We begin with an antibody Fv that sits against a largely helical face of nitrogen regulatory protein P-II from Sphingomonadaceae. None of these binders has been made or tested, so every structure and every effect on binding is a computed prediction.

Here is the target: MSKLVHRKRLEIIADLEMADWLADEAEAVGITHFTIVPTLGGKGVHGRWRNDGIGGQGKCLFLSVTSEARASALIDRIGPLLSDYKIVMDMADVEVLRGDRFQ

And here is the starting design: VH: QVQLVQSGAEVKKPGASVKVSCKASGYNFTIRSIEWVRQAPRQGLEWMGEISPAIAFPRLNQKFKDRVTMTRDTSTSTVYMELSSLRSEDTAVYYCARIDYSASFAYWGQGTLVTVSS VL: DIVMTQTPLSLSVTPGQPASISCRSSQSFLDSDASAFLYWYLHKPGQPPQLLIYELSNRKSGVPDRFSGSGSGTDFTLKISRVEAEDVGVYYCMQSLKYPYTFGGGTKVEIK

Backbone model:
Amino acid sequence: MSKLVHRKRLEIIADLEMADWLADEAEAVGITHFTIVPTLGGKGVHGRWRNDGIGGQGKCLFLSVTSEARASALIDRIGPLLSDYKIVMDMADVEVLRGDRFQ
Amino acid sequence: QVQLVQSGAEVKKPGASVKVSCKASGYNFTIRSIEWVRQAPRQGLEWMGEISPAIAFPRLNQKFKDRVTMTRDTSTSTVYMELSSLRSEDTAVYYCARIDYSASFAYWGQGTLVTVSS
Amino acid sequence: DIVMTQTPLSLSVTPGQPASISCRSSQSFLDSDASAFLYWYLHKPGQPPQLLIYELSNRKSGVPDRFSGSGSGTDFTLKISRVEAEDVGVYYCMQSLKYPYTFGGGTKVEIK
């Protein structure tokens, strides 16, 4: 029988060139499993942008499902940077499926 | 080998400033933050703050935020900690350390003694 | 700020005997993932501090297996199963759960 476990999902949108830095910051708080995805495009307070390389910078999406403690630690590290580096960050309560292995 | 080498000892008068350097080698300088920790005579360790070299962003202990400036120079792989308006209680050994996985301080500089005396 | 309180302040140990150092935090580390933000350092005379234990219970490479860390909630312990002369120094716990990072007040270990 599968059991749902409560976790936090972190989503961070930042300039694509910050992707390696985001990975380093996550590791600094013990988040070792995450995915970074290039984006096609979007719109924010600074206007529209596209990941086509001409006339603007691409953005990435950092995704991780982690514990509350590690999510809070990453928020503490990155939170002061949000406005200066145009970072959008959100967190959600999620339930993750931990599949049982049948014997 | 990861190595952190600090500048030499300094003697300062109250009200002056001191700037301690920490030169990193043996790894990509931009991939980990550098921490600053001090120890006054007969006292414990005190975290002062850190700087992320990739974006030159400091995270400071609020106790020091008005007096501490942290900077870096990527061309020399060096971070700097400057403490202003020195007081006698700032007499301490100042260490730099590299943050590692899960906020461990695995690599330390040799320490820099700063003496503040009138 | 999270206050880390160490006991005892000093410890005089006969060589080969065990030692135990307590670290208590002013805020609870709510679960095992939060407890991973606890560390132990050794500060030997004439040397910079050195990392002994990271993530609560993991020994840094090169640290003898006579050192072990444990704990949960607000109470954490470093144990030395058989104290040796090279273990002399001041031991500090540290937390990185919340800024500012804080150390315990230190426990001096000496040989009788």

Numbering runs sequentially along each chain and follows no antibody scheme. Binder residues are marked heavy-chain or light-chain, and all others belong to the target.

Heavy-chain R32 forms salt bridges with D24 and E27, and heavy-chain R59 with E25. Heavy-chain I55 and F57 cover a hydrophobic patch made of W21, L81 and Y85, while the backbone of CDR-H3 hydrogen-bonds to E27 and A28. Light-chain F37 nestles among V29, A69, R70 and A73. The chains meet at the target's R77, which is held by heavy-chain E50 and R59 and by light-chain Y99 and Y101.

Our first step, heavy-chain T30L+D100F, appears to have no real effect on predicted binding. Heavy-chain position 30, in CDR-H1, only grazes D24 as either threonine or leucine. In CDR-H3, the aspartate brushes A28 and the phenylalanine finds no lasting partner. Elsewhere, heavy-chain I99 settles against A28 while light-chain F37 loses touch with V29. We keep the starting design.

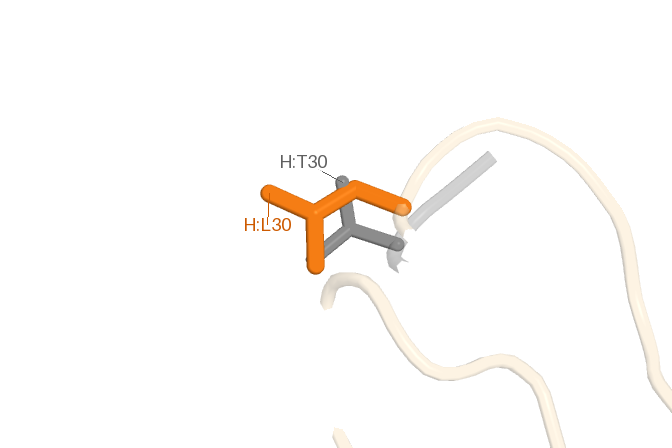
Heavy-chain T30L is shown with the old side chain gray and the new one orange; target residues, blue in close-ups, are too distant to appear here. Each close-up shows one of several predicted models, with close polar atoms joined by dashes; a bond that most other predictions lack is treated as absent in the text.

Light-chain D33F, in CDR-L1, leaves us with a weaker predicted binder. The aspartate rests against S67, but the variant cannot be placed reliably on the target, so its contacts are unknown. A large hydrophobic ring may be a poor match for this polar spot.

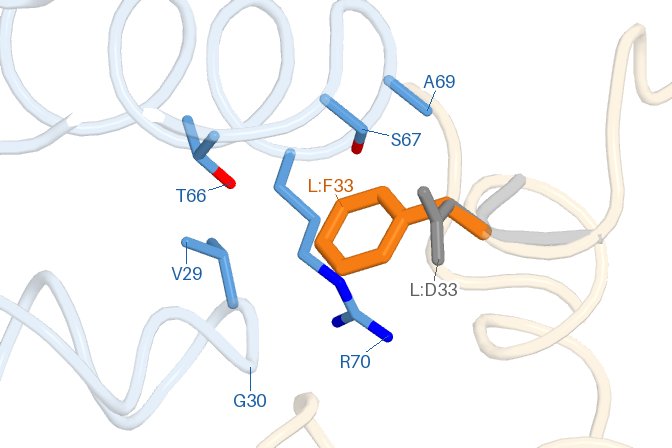
Light-chain D33F is laid onto the earlier design's pose, beside target V29, G30, T66, S67, A69 and R70.

Here's the takeaway for light-chain D33T: predicted binding deteriorates. Again there is no dependable pose to compare with the aspartate's contact at S67. Threonine is small and polar, so bulk alone cannot explain both results. Both edits remove a negative charge near R70, which suggests that the charge matters. The aspartate stays.

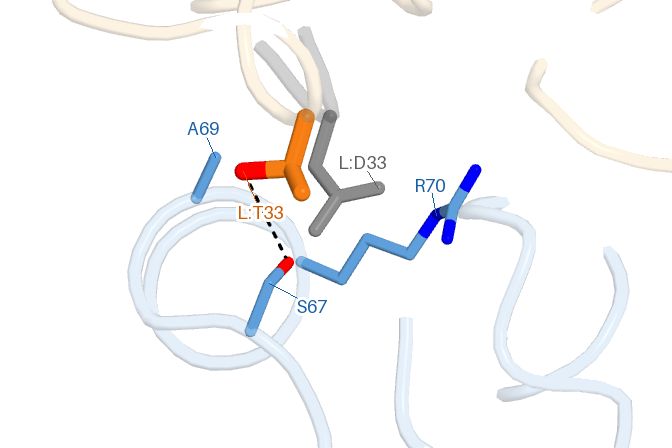
Light-chain D33T is shown with target S67, A69 and R70.

Following light-chain F37Y, also in CDR-L1, computed affinity decreases relative to the best design so far. The phenylalanine lies against V29, A69, R70 and A73, whereas the tyrosine variant's placement is uncertain. Tyrosine adds only a hydroxyl, but burying one without a hydrogen-bond partner is costly, and that may be the trouble in this mostly nonpolar niche. We keep the phenylalanine.

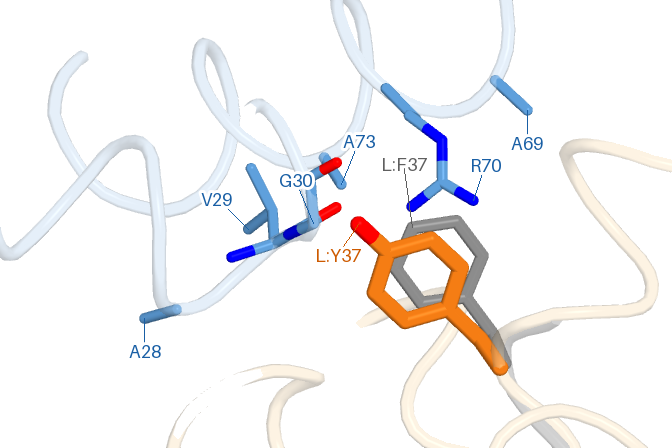
Light-chain F37Y is overlaid on the earlier design's pose, among target A28, V29, G30, A69, R70 and A73.

Light-chain Y99F, in CDR-L3, is predicted to be a large improvement. The tyrosine leans on D76 and R77 and hydrogen-bonds to R77. The phenylalanine still lies against R77, without that bond. The contacts alone don't explain such a gain, though perhaps the hydroxyl costs more to strip of water than its bond repays. This becomes the best design so far.

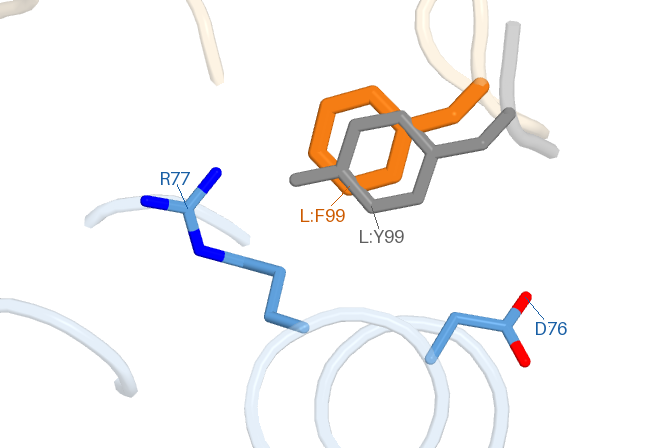
Light-chain Y99F is shown beside target D76 and R77.

Under the light-chain F99E variant, interaction with the target is expected to be strongly disfavoured. Where the ring rested on R77, we now have no trustworthy pose. An acid might seem a natural partner for arginine, but R77 already pairs with heavy-chain E50, and neighbouring D76 could repel a glutamate. Losing the ring's flat surface probably hurts too, and we stay with phenylalanine.

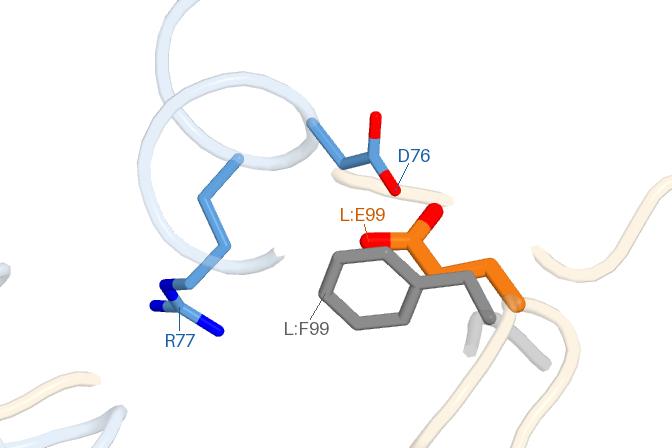
Light-chain F99E appears with target D76 and R77.

The next step, heavy-chain S33G in CDR-H1, appears to leave modelled binding unchanged. The serine only skims E25 and R77, and glycine makes no consistent contact, so there seems to be little to lose. Heavy-chain A54 gains packing against W21, while heavy-chain E50 comes close to the like-charged E25. The edit is not carried forward.

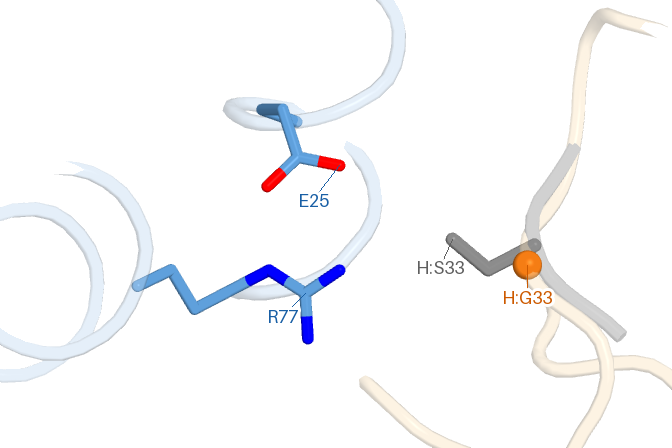
Heavy-chain S33G is shown near target E25 and R77.

Heavy-chain I55V, in CDR-H2, leaves an equally good binder in the prediction. Valine is a carbon shorter, yet it preserves the packing against W21 and Y85 and the backbone hydrogen bond to Y85, and heavy-chain A54 again meets W21. Either branched side chain seems to serve, and isoleucine stays.

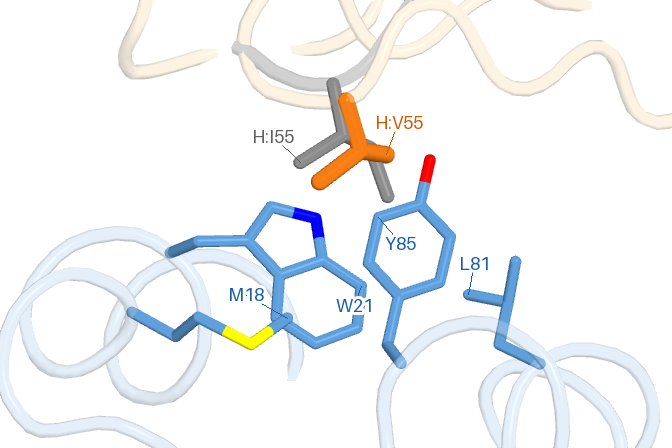
Heavy-chain I55V is shown among target M18, W21, L81 and Y85.

The takeaway for heavy-chain I31R+I55N is that predicted binding holds steady. In CDR-H1, the isoleucine touches D24, while the arginine lies against both D20 and D24 and forms a salt bridge with the latter. In CDR-H2, the asparagine gives up the backbone bond to Y85 and hardly reaches either aromatic ring. Heavy-chain E50 also nears E25. A gain may be cancelling a loss, but neither edit is seen alone, and neither is kept.

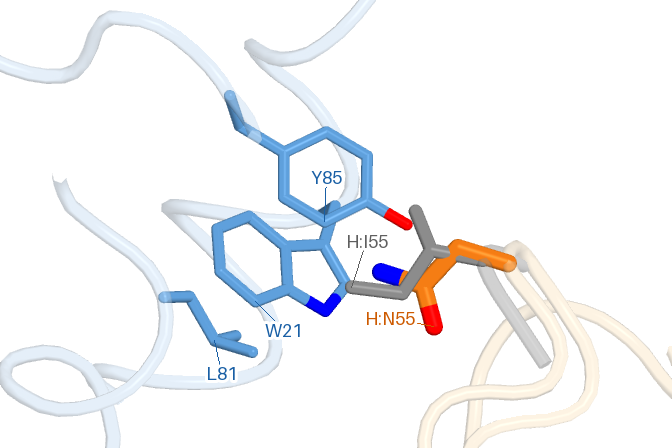
Heavy-chain I55N is shown with target W21, L81 and Y85.

After heavy-chain R59D+Y101M, computed affinity falls far below that of the best design so far. The CDR-H2 arginine bridges to E25, lies along R77 despite their like charges, and hydrogen-bonds to the R77 backbone. The CDR-H3 tyrosine rests on E27. The variant yields no reliable structure of the complex. Putting an acid near E25 is a plausible culprit, though we cannot separate it from the loss of the ring. Both edits are dropped.

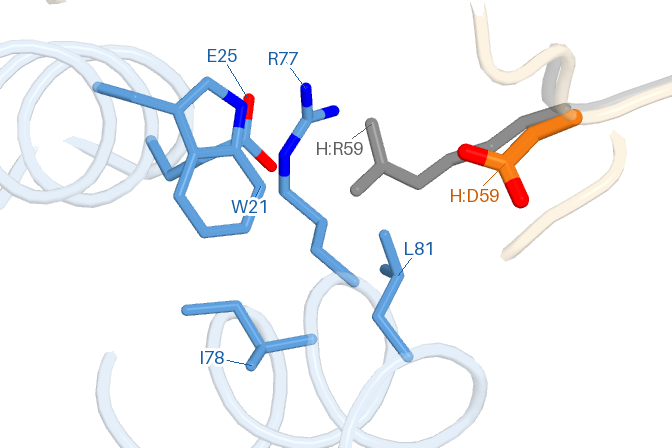
Heavy-chain R59D is laid onto the earlier design's pose, with target W21, E25, R77, I78 and L81.

Heavy-chain I99L, in CDR-H3, is likely an improvement, going by the prediction. Both isomers sit against A28, so the contacts offer no clear reason. Leucine branches farther from the backbone and may fit that small side chain more comfortably. We carry it forward with light-chain Y99F.

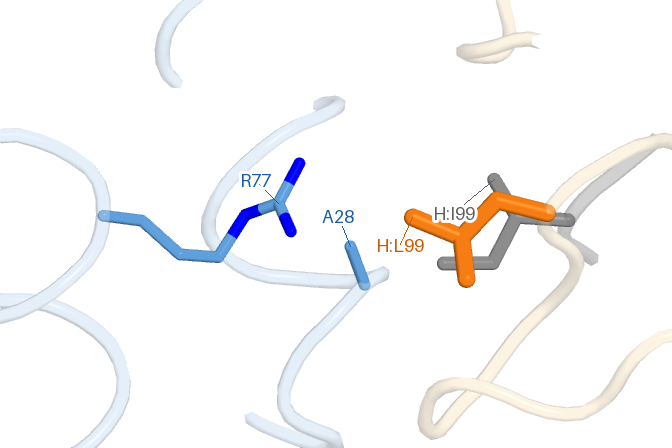
Heavy-chain I99L is shown beside target A28 and R77.

With light-chain F99V, the modelled interaction is heavily disfavoured. In the best design so far, the phenylalanine lies across D76 and R77. Valine loses that packing and makes only a backbone hydrogen bond to D76. Hydrophobicity alone therefore seems insufficient: taken with tyrosine and glutamate, this points to a need for a broad, nonpolar ring. Phenylalanine stays.

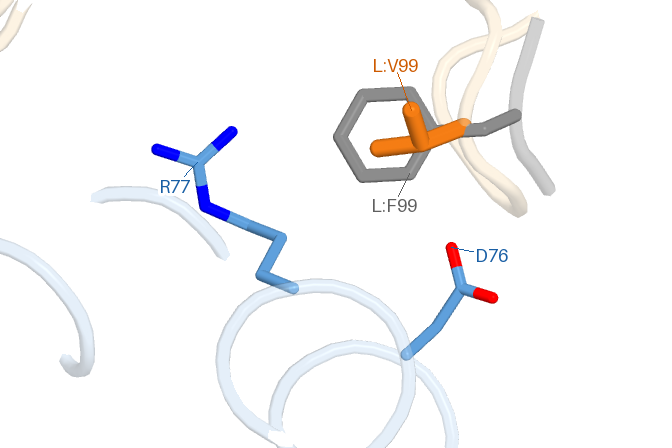
Light-chain F99V is shown next to target D76 and R77.

Heavy-chain I31S+F57Y appears to improve predicted binding. In this design, the CDR-H1 isoleucine only brushes D24, as does the serine, and either CDR-H2 ring rests on L81. Heavy-chain Y101 even loses its contacts with G30 and T32, so the contacts don't account for the gain. More polar side chains may suit these positions, but neither edit can take the credit alone. Both join the best design so far.

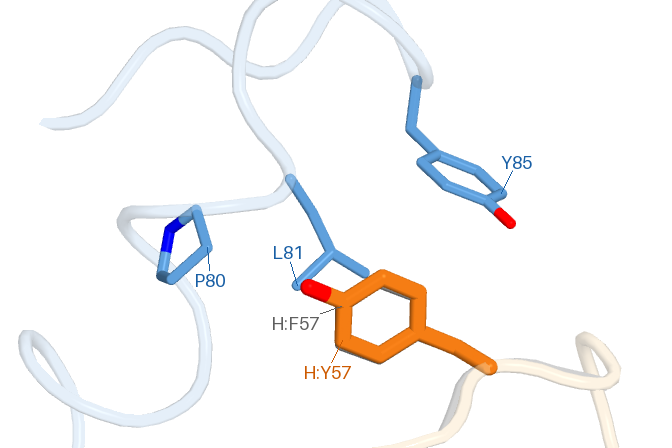
Heavy-chain F57Y is shown with target P80, L81 and Y85.

Following light-chain L97N, in CDR-L3, expected affinity decreases. The leucine makes glancing contact with A73 and D76, as does the asparagine, which also grazes A69. Farther off, heavy-chain Y101 regains G30 and T32, and R70 switches its salt bridge from light-chain D33 to light-chain E55. Leucine may help to position the neighbouring loops, though the cause is unclear. We keep it.

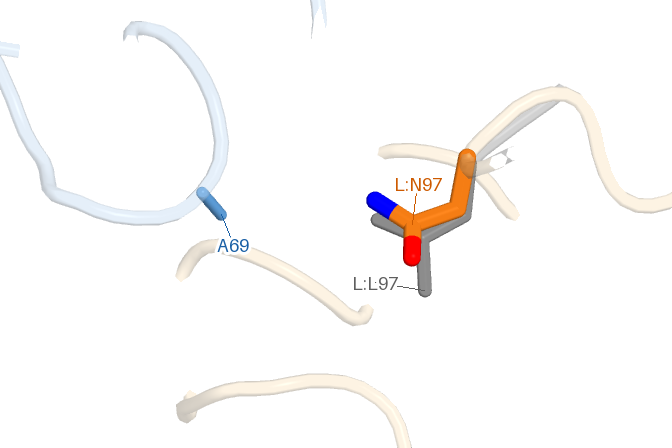
Light-chain L97N is shown near target A69.

Heavy-chain A103G, in CDR-H3, is predicted to be a wash. Its hydrogen bond to A28 runs from backbone to backbone and survives the loss of the methyl group, which probably explains the tolerance. Heavy-chain Y101 picks up contact with T32, to no evident benefit, and alanine stays.

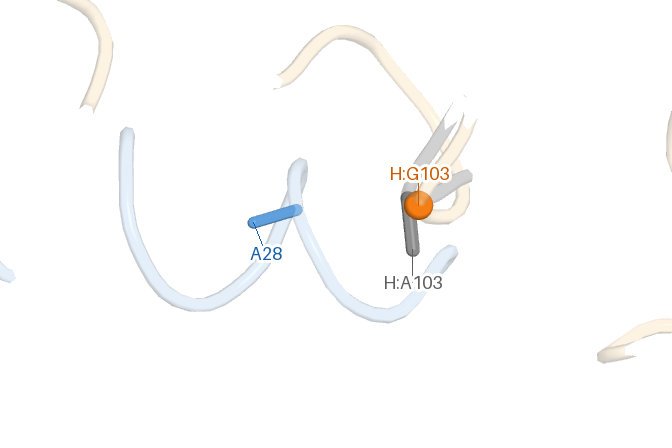
Heavy-chain A103G is shown beside target A28.

The best design overall thus carries light-chain Y99F and heavy-chain I31S+F57Y+I99L. It is predicted to bind far better than the start, with moderate confidence in the modelled interface.

Here is its sequence: VH: QVQLVQSGAEVKKPGASVKVSCKASGYNFTSRSIEWVRQAPRQGLEWMGEISPAIAYPRLNQKFKDRVTMTRDTSTSTVYMELSSLRSEDTAVYYCARLDYSASFAYWGQGTLVTVSS VL: DIVMTQTPLSLSVTPGQPASISCRSSQSFLDSDASAFLYWYLHKPGQPPQLLIYELSNRKSGVPDRFSGSGSGTDFTLKISRVEAEDVGVYYCMQSLKFPYTFGGGTKVEIK

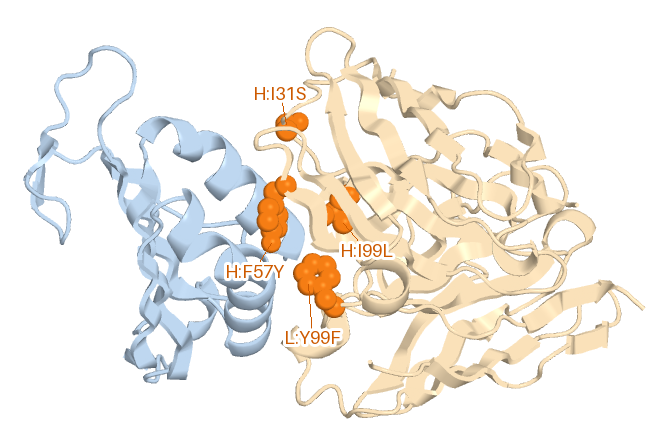
The whole final complex is shown with the target pale blue, the binder pale orange and the side chains that differ from the start as orange spheres.

So what does this target want from a binder? The predictions favour plain phenylalanine rings at light-chain 99, against D76 and R77, and at light-chain 37, among V29, A69, R70 and A73. They prefer leucine to isoleucine at heavy-chain 99, over A28, and they favour heavy-chain S31 and Y57 as a pair. The preferred design also matches the target's charges, with heavy-chain R32 and R59 facing D24 and E25, heavy-chain E50 facing R77, and light-chain D33 facing R70, although only the last of these was varied alone.

There is latitude at heavy-chain 55, where isoleucine or valine covers W21 and Y85, and at heavy-chain 33 and 103, which accept glycine. The predictions argue against adding a hydroxyl to either of those light-chain rings, putting valine or an acid at light-chain 99, removing the charge at light-chain 33, placing asparagine at light-chain 97, and combining an acid at heavy-chain 59 with methionine at heavy-chain 101.